The starting design is a 66-residue minibinder, two helices followed by a loop, set against a bacterial CENP-V/GFA domain-containing protein. All structures and binding effects described here are computed, and none has been measured.

Target sequence: MKFTGQCVCGGVTWTVDGEAVSQFYCHCRSCQKATSAPAVAIAIFPASDVAFSGQPASLSITGEEGAAARLYCAGCGTRVANKPGAEGFTELLAMFPPLCDSTDWFQPSMHLFYEESGIEVSDKLPKYLDMPEAFGGSGKTL

Starting binder sequence: DMEERMKEKIIKLMIQLAKTKDPEEKKKIRKELAENIAFLFVFLMKEEDEKHGFGDSDRKKRKKRN

Here is the predicted structure of the unmutated complex.
């Protein structure tokens, strides 16, 4: 599948060409604070499937070498992706589907960290209080 | 504790991948490995942010105000 997106000002654009590794909503307090939203739509792709134009700026909370980074447009502040710090496994990017020019491809499978949510969601997706058991969480749902 | 469980599973999957010869089975293991790494990524970002003091402490203070 192939998608495009852009920040609010258009200064950073991207093309995604591939399949998402995982797609979900995250309700954790970290996501809420980082985006000023009650929950965040996230789709994770291999970084090799993502091409940016208009080089995004990078911010790390710790400033440490190899730390996770938040990619953003320096011109308008749009948070365009999250980049993991642990480069020994796989280079992935967390992308934010609502920034893409089309969202028809977004098929989330679950809600994560729902115990921290400030809103109720009535869709039929499983609402994990933390994360699925398969991925180290409790597996408890609402 | 959750982080340890996720890392242990990732290591097991990496070992399994190295021992597997069947291309179809390798593809399945690579997909599962990528999924587990993606969830570890989400968890580590959350943990790093919480080290800066806005997680459970902030929620407890809000509850007291209500």
């Amino acid at each position: 599948m192939k998608f495009t997106g852009q920040c609010v000002c258009g200064g950073v654009t991207w093309t995604v060409d591939g399949e998402a590794v995982s797609q979900f909503y995250c309700h954790c307090r970290s996501c809420q604070k980082a985006t000023s939203a009650p929950a965040v739509a996230i789709a994770i792709f291999p970084a090799s499937d993502v091409a940016f134009s208009g080089q995004p700026a990078s911010l790390s909370i710790t400033g440490e070498e190899g730390a996770a980074a938040r990619l953003y447009c320096a011109g308008c502040g749009t948070r365009v992706a999250n980049k993991p710090g642990a480069e020994g496994f796989t280079e992935l990017l967390a992308m934010f589907p609502p920034l893409c020019d089309s969202t028809d491809w977004f098929q989330p499978s679950m809600h994560l960290f729902y115990e921290e949510s400030g809103i109720e969601v009535s869709d039929k997706l499983p609402k994990y209080l933390d994360m699925p058991e398969a991925f180290g969480g409790s597996g408890k749902t609402l | 504790d959750m982080e340890e469980r996720m890392k242990e599973k990732i290591i097991k999957l990496m070992i399994q991948l190295a021992k597997t010869k069947d291309p179809e089975e390798k593809k399945k293991i690579r997909k599962e490995l990528a999924e587990n790494i993606a969830f570890l990524f989400v968890f580590l970002m959350k943990e790093e942010d919480e080290k800066h003091g806005f997680g459970d402490s902030d929620r407890k203070k809000r509850k007291k105000r209500n």

The binder's second helix supplies most of the interface. Its Ile37, Ala38, Phe39, Phe41 and Val42 meet a largely hydrophobic target surface that includes Phe24, Ile44, Phe89, Leu92, Met110 and Phe135. Farther along, binder Lys46 and Asp49 form salt bridges with target Glu116 and Arg70, respectively. The first helix rests Met2, Arg5, Met6 and Lys9 against the target stretch from Asp130 to Gly137. Each design below is compared with the reference, the best design so far, which at first is the starting design.

Q: What does Lys46Thr, in the binder's second helix, do?

A: Predicted affinity falls sharply. Lys46 lies against target Cys28 and Phe113 and pairs its charge with Glu116. Threonine is short, uncharged and less suited to a helix, so it probably cannot do the same work. The new complex cannot be modelled with confidence, so its contacts are unknown. Lysine stays.

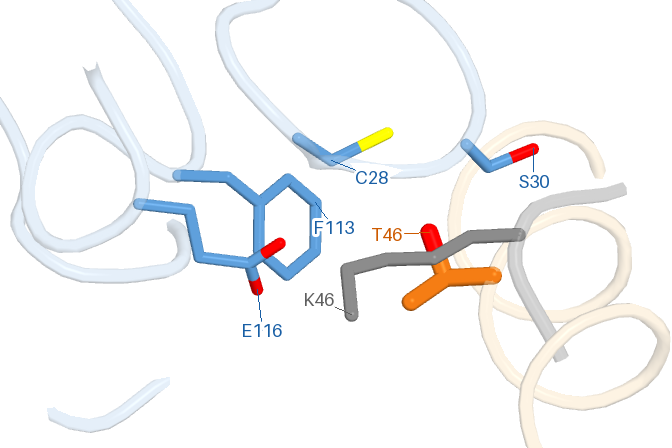
Lys46Thr is shown with the old side chain in gray, the new one in orange, and target Cys28, Ser30, Phe113 and Glu116 in blue. Only one of the repeated predictions is pictured each time, with dashes for its possible hydrogen bonds; only those that persist from model to model count as bonds in the text.

Q: How does Ala34Tyr, earlier in the same helix, fare?

A: It is predicted to be neutral. Alanine touches target Val21, and tyrosine keeps that contact while also reaching Thr90. There appears to be room for a ring here but little reward for it, and the reference is unchanged.

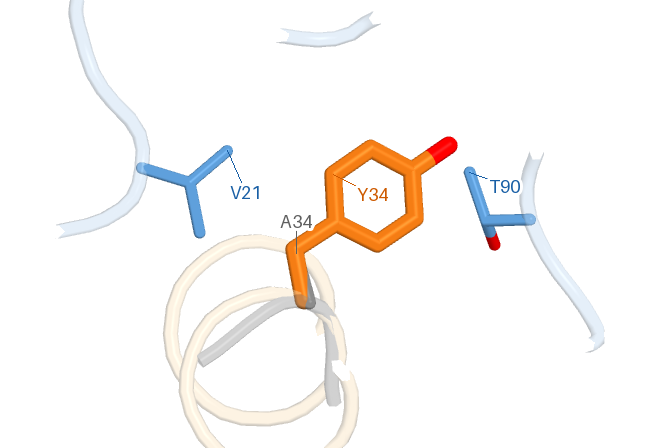
Ala34Tyr is shown with target Val21 and Thr90.

Q: What follows from Arg62Lys, in the binder's terminal loop?

A: Predicted affinity stays about the same. Neither side chain makes a lasting contact with the target, and the positive charge is conserved, so the interface has little to respond to. The replacement is not kept.

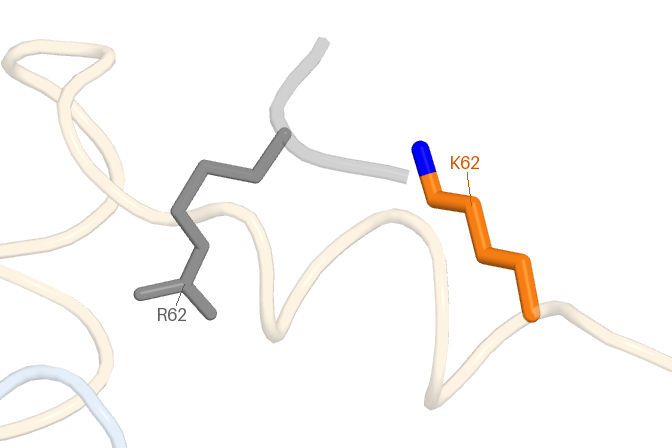
Arg62Lys is shown with the old binder laid onto the new pose and no target residue near enough to draw.

Q: What is the effect of Asn36His, in the second helix?

A: The design is predicted to bind more tightly and becomes the reference. Asparagine rests against target Phe135. Histidine keeps that contact and adds a hydrogen bond to the backbone of target Ala134. A ring that can also hydrogen-bond plausibly suits this spot, where an aromatic side chain lies beside accessible backbone.

The neighbors adjust too. Binder Lys9 gives up its own hydrogen bond to Ala134 and settles against target Ala134, Phe135 and Gly136, while binder Met2 loses target Gly136 and binder Phe43 loses target Met131. The gain may reflect this whole rearrangement.

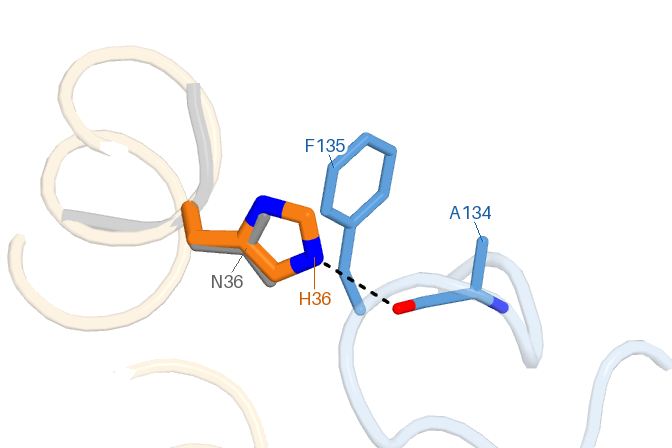
Asn36His is shown with target Ala134 and Phe135.

Q: With His36 in place, what does Glu3Leu do in the first helix?

A: It performs on a par with the reference in silico. Binder Glu3 sits near target Glu87, another negative charge. Leucine removes that pairing but finds no consistent contact of its own. The repulsion presumably costs little, and Glu3 stays.

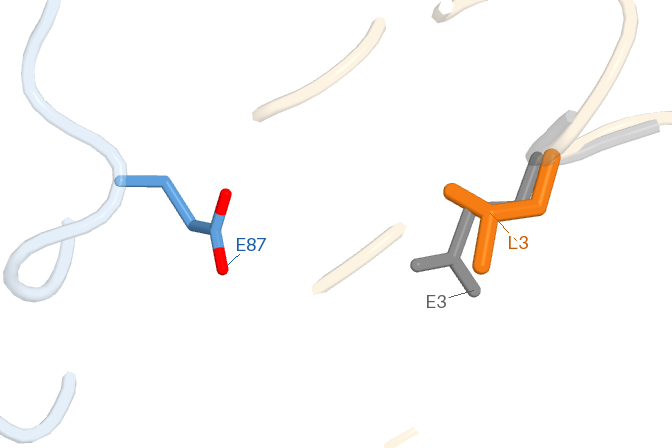
Glu3Leu is shown with target Glu87.

Q: How does Glu48Met, late in the second helix, compare?

A: Predicted affinity is essentially unchanged. Glutamate touches target Thr62, whereas methionine spreads over Ile61, Thr62 and Ala68. Elsewhere, binder Glu3 is no longer close to target Glu87. The broader nonpolar contact brings no evident advantage and is not carried forward.

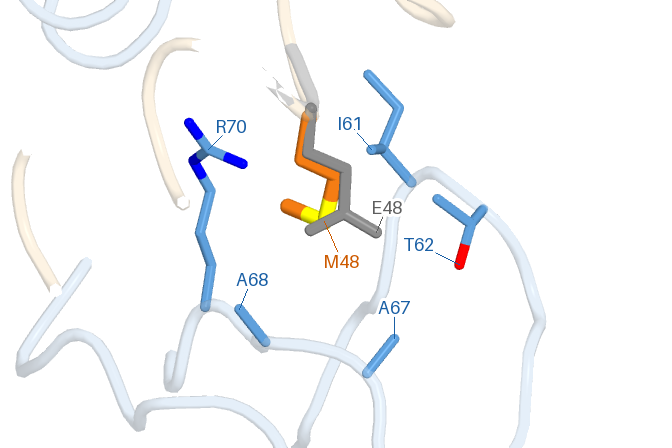
Glu48Met is shown with target Ile61, Thr62, Ala67, Ala68 and Arg70.

Q: What about reversing the charge there with Glu48Arg?

A: This too is predicted to be neutral. Arginine leaves target Thr62 and forms a salt bridge with target Glu87. The two changes may offset each other, or this position may simply contribute little. The reference keeps Glu48.

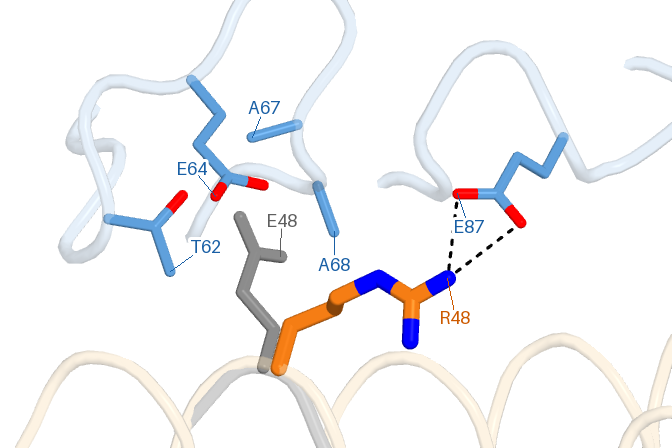
Glu48Arg is shown with target Thr62, Glu64, Ala67, Ala68 and Glu87.

Q: What happens with Phe39Leu, on the hydrophobic face of the second helix?

A: Predicted affinity rises. Phenylalanine contacts target Met110, Leu112, Met131 and Phe135. Leucine exchanges Leu112 for Phe24 and retains the rest. In addition, binder Met6 now meets target Gly136, binder Leu44 meets target Phe89, and binder Glu3 is no longer near target Glu87.

A reasonable inference is that the smaller, branched side chain fits this hydrophobic hollow better and lets both helices settle against the target. This design, carrying His36 and Leu39, becomes the reference.

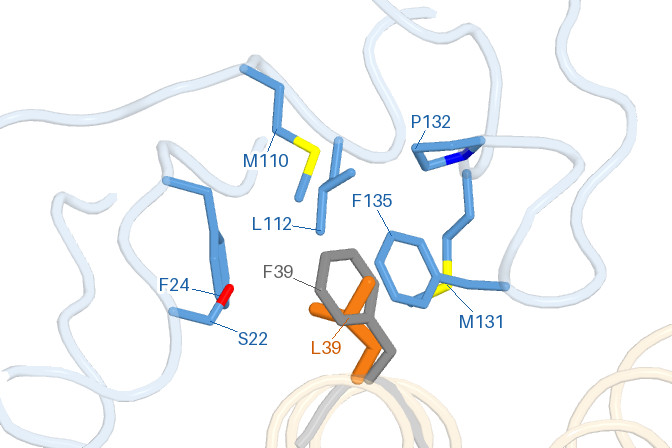
Phe39Leu is shown with target residues including Phe24, Met110, Leu112, Met131 and Phe135.

Q: How does the nearby replacement Ile37Leu fare?

A: The design is predicted to bind about as tightly as the reference. Isoleucine touches target Phe89 and Leu92, while leucine touches only Phe89. A hydrophobic side chain of the same size seems adequate even without the Leu92 contact. Ile37 is retained.

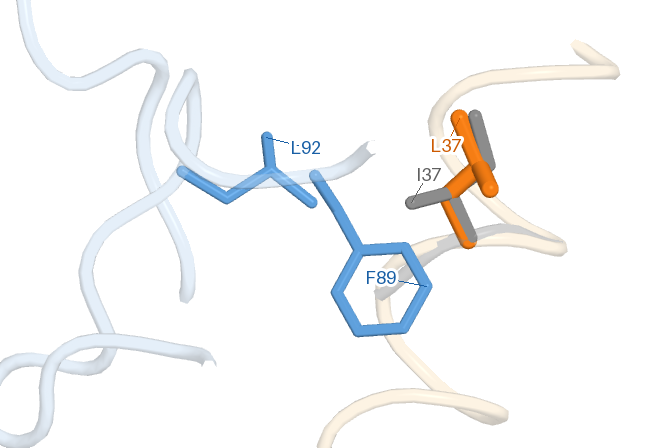
Ile37Leu is shown with target Phe89 and Leu92.

Q: What does Lys46Val do in the current reference?

A: It is predicted to be deleterious and is dropped. Valine still touches target Cys28 but loses both Phe113 and the salt bridge to Glu116. Elsewhere, binder Glu35 gains a hydrogen bond to target Ser22, while binder Ile37 and Leu44 lose target Leu92 and Phe89, respectively. As with threonine, the likely problem is a lack of lysine's reach, its charge, or both.

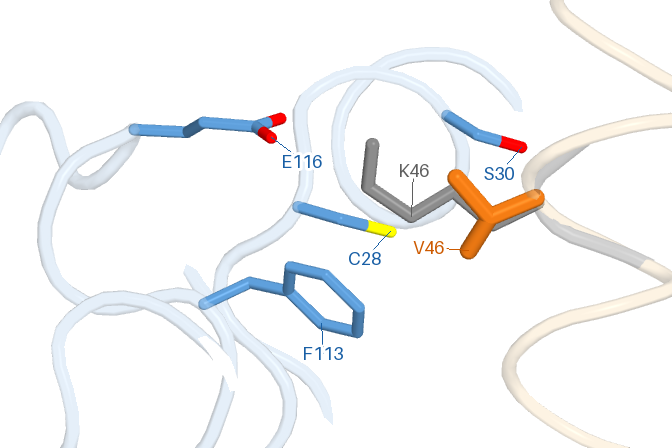
Lys46Val is shown with target Cys28, Ser30, Phe113 and Glu116.

Q: What comes of Lys51Arg, near the end of the second helix?

A: Predicted affinity holds level. Lysine has no regular partner on the target, whereas arginine forms a salt bridge with target Glu64. Binder Glu48 also gains contact with target Ala67 and a hydrogen bond to the backbone of Ala68. These additions do not explain the flat result, though polar contacts at the rim of an interface often gain little over contacts with water. Lys51 stays.

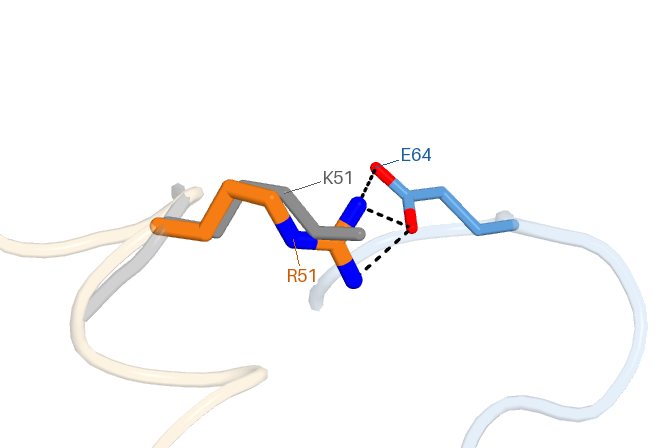
Lys51Arg is shown with target Glu64.

Q: How does the binder respond to Glu48Lys?

A: The design roughly matches the reference in silico and is not adopted. Lysine touches target Thr62 just as glutamate does, suggesting that the sign of the charge matters little here. Binder Glu35 gains a hydrogen bond to target Ser22, while binder Ile37 parts from target Leu92 and binder Leu40 and Leu44 part from target Phe89, with no clear net effect.

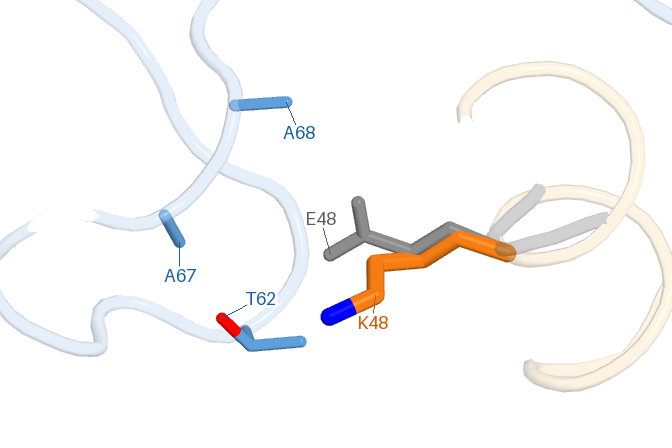
Glu48Lys is shown with target Thr62, Ala67 and Ala68.

Q: What is the effect of Lys63Arg, in the terminal loop?

A: The replacement is predicted to be neutral. As at binder position 62, one positive side chain stands in for another, and neither engages the target consistently. The reference is unchanged.

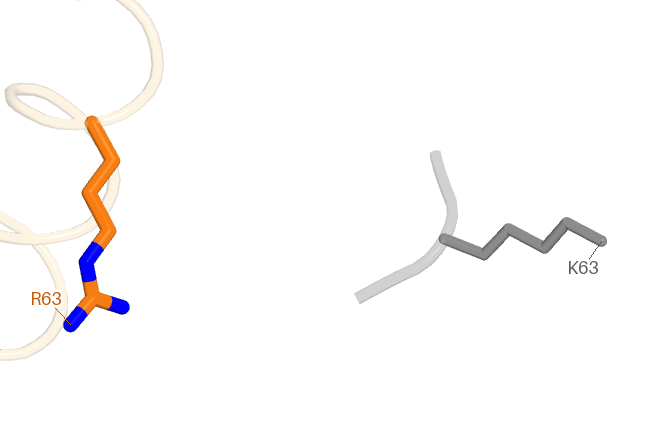
Lys63Arg is shown with the old binder superimposed on the new pose and no target residue within drawing distance.

Q: What does an aromatic ring do in the second helix, with Glu48Tyr?

A: Predicted affinity is again about the same. Tyrosine keeps target Thr62 and adds Ala67. Binder Glu35 gains a hydrogen bond to target Ser22, and binder Phe41 trades target Ala94 for Phe89. Since glutamate, methionine, arginine, lysine and tyrosine all fare alike, position 48 appears permissive. Glutamate remains.

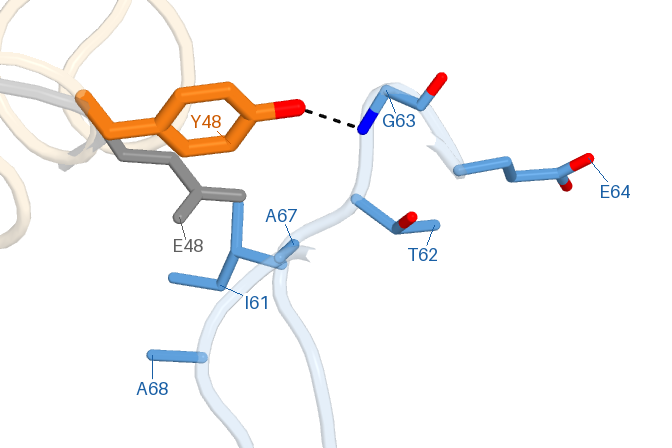
Glu48Tyr is shown with target Ile61, Thr62, Gly63, Glu64, Ala67 and Ala68.

Q: How does Ala38Leu, on the hydrophobic face of the second helix, compare?

A: It underperforms in silico by a wide margin and is discarded. Alanine sits against target Ile44, and leucine touches both Ile44 and Leu92. Its neighbors, however, lose contacts: binder Ala34 with target Val21, binder Ile37 with target Leu92, and binder Leu39 with target Met110. A new hydrogen bond from binder Lys9 to the backbone of target Glu133 does not make up the difference. The larger side chain probably acts as a wedge where the helix needs a close approach.

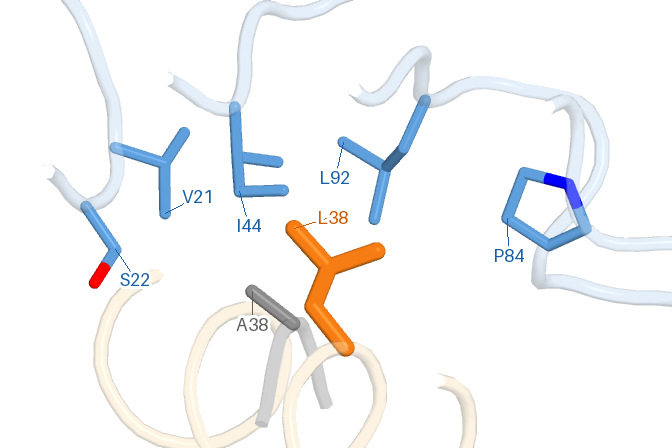
Ala38Leu is shown with target Val21, Ser22, Ile44, Pro84 and Leu92.

Q: What happens with Lys46Leu?

A: The design is predicted to bind more weakly, so lysine stays. Leucine preserves the contacts with target Cys28 and Phe113 but cannot form the salt bridge to Glu116. Binder Glu35 gains a hydrogen bond to target Ser22, while binder Ile37 and Val42 lose target Leu92 and Met131, respectively. Threonine, valine and leucine all lack a positive charge, and leucine suggests that nonpolar contact alone is not enough here.

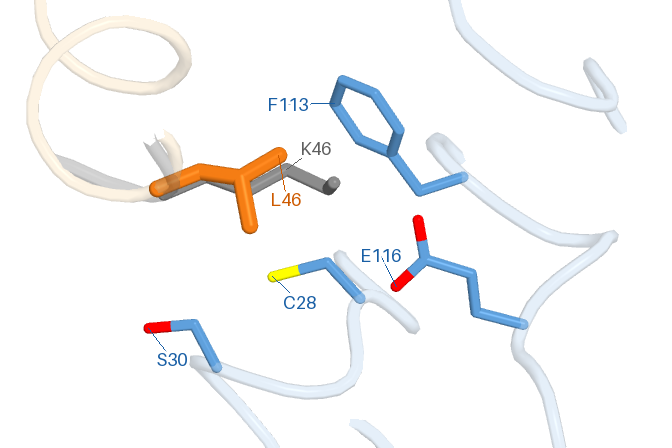
Lys46Leu is shown with target Cys28, Ser30, Phe113 and Glu116.

Q: What does Met2Phe do at the start of the first helix?

A: Predicted affinity falls steeply, and Met2 is retained. Methionine lies against target Asp130 and Gly137, and phenylalanine keeps both while adding Gly136. Yet binder Met6 shifts from target Gly136 to Phe135, and binder Lys9 loses target Phe135 and Gly136. The rigid ring may disturb how the first helix sits, although these modest shifts do not fully explain so large a drop.

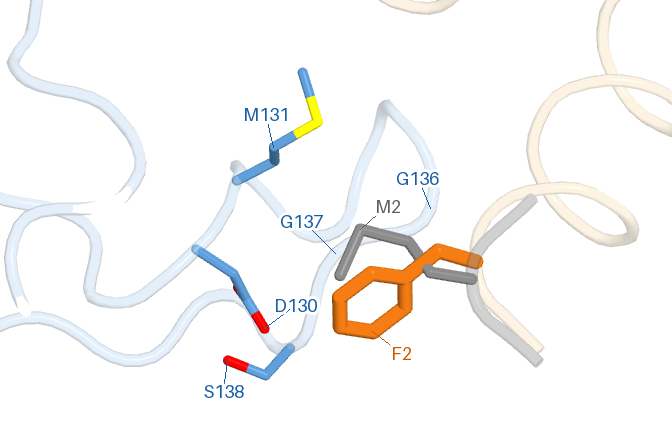
Met2Phe is shown with target Asp130, Met131, Gly136, Gly137 and Ser138.

The best design overall carries Asn36His and Phe39Leu. It outperforms the starting design in silico, and its interface is modelled with confidence.

Final binder sequence: DMEERMKEKIIKLMIQLAKTKDPEEKKKIRKELAEHIALLFVFLMKEEDEKHGFGDSDRKKRKKRN

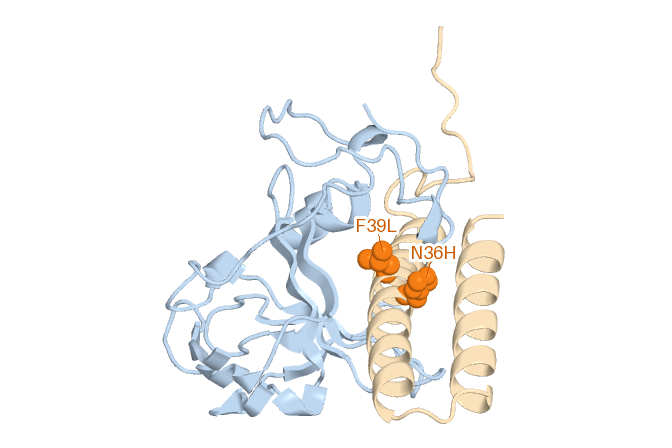
The whole final complex is shown with the target in pale blue, the binder in pale orange, and the side chains changed by Asn36His and Phe39Leu as orange spheres.

Against this target, the predictions favor a helix with a closely fitted hydrophobic face and well-placed polar groups on either side. At binder position 39, they prefer leucine to phenylalanine, nestled among target Phe24, Met110, Met131 and Phe135. At position 38, they prefer a small alanine against target Ile44. Position 36 benefits from histidine, which both touches target Phe135 and hydrogen-bonds to the Ala134 backbone. Position 46 does best with lysine, long and positive, lying along target Cys28 and Phe113 and pairing with Glu116. In the first helix, flexible methionine is favored over phenylalanine at position 2. Binder Arg5, Phe41, Val42, Met45 and Asp49 also line the modelled interface, but their preferences are untested.

The predictions argue against extra bulk at position 38, a phenyl ring at position 2, and uncharged replacements at position 46. They are indifferent to the replacements tried at binder positions 3, 34, 37, 48, 51, 62 and 63, even those that add a contact or a salt bridge. What they appear to favor is a side chain that fits its own site while keeping the rest of the binder seated on the target.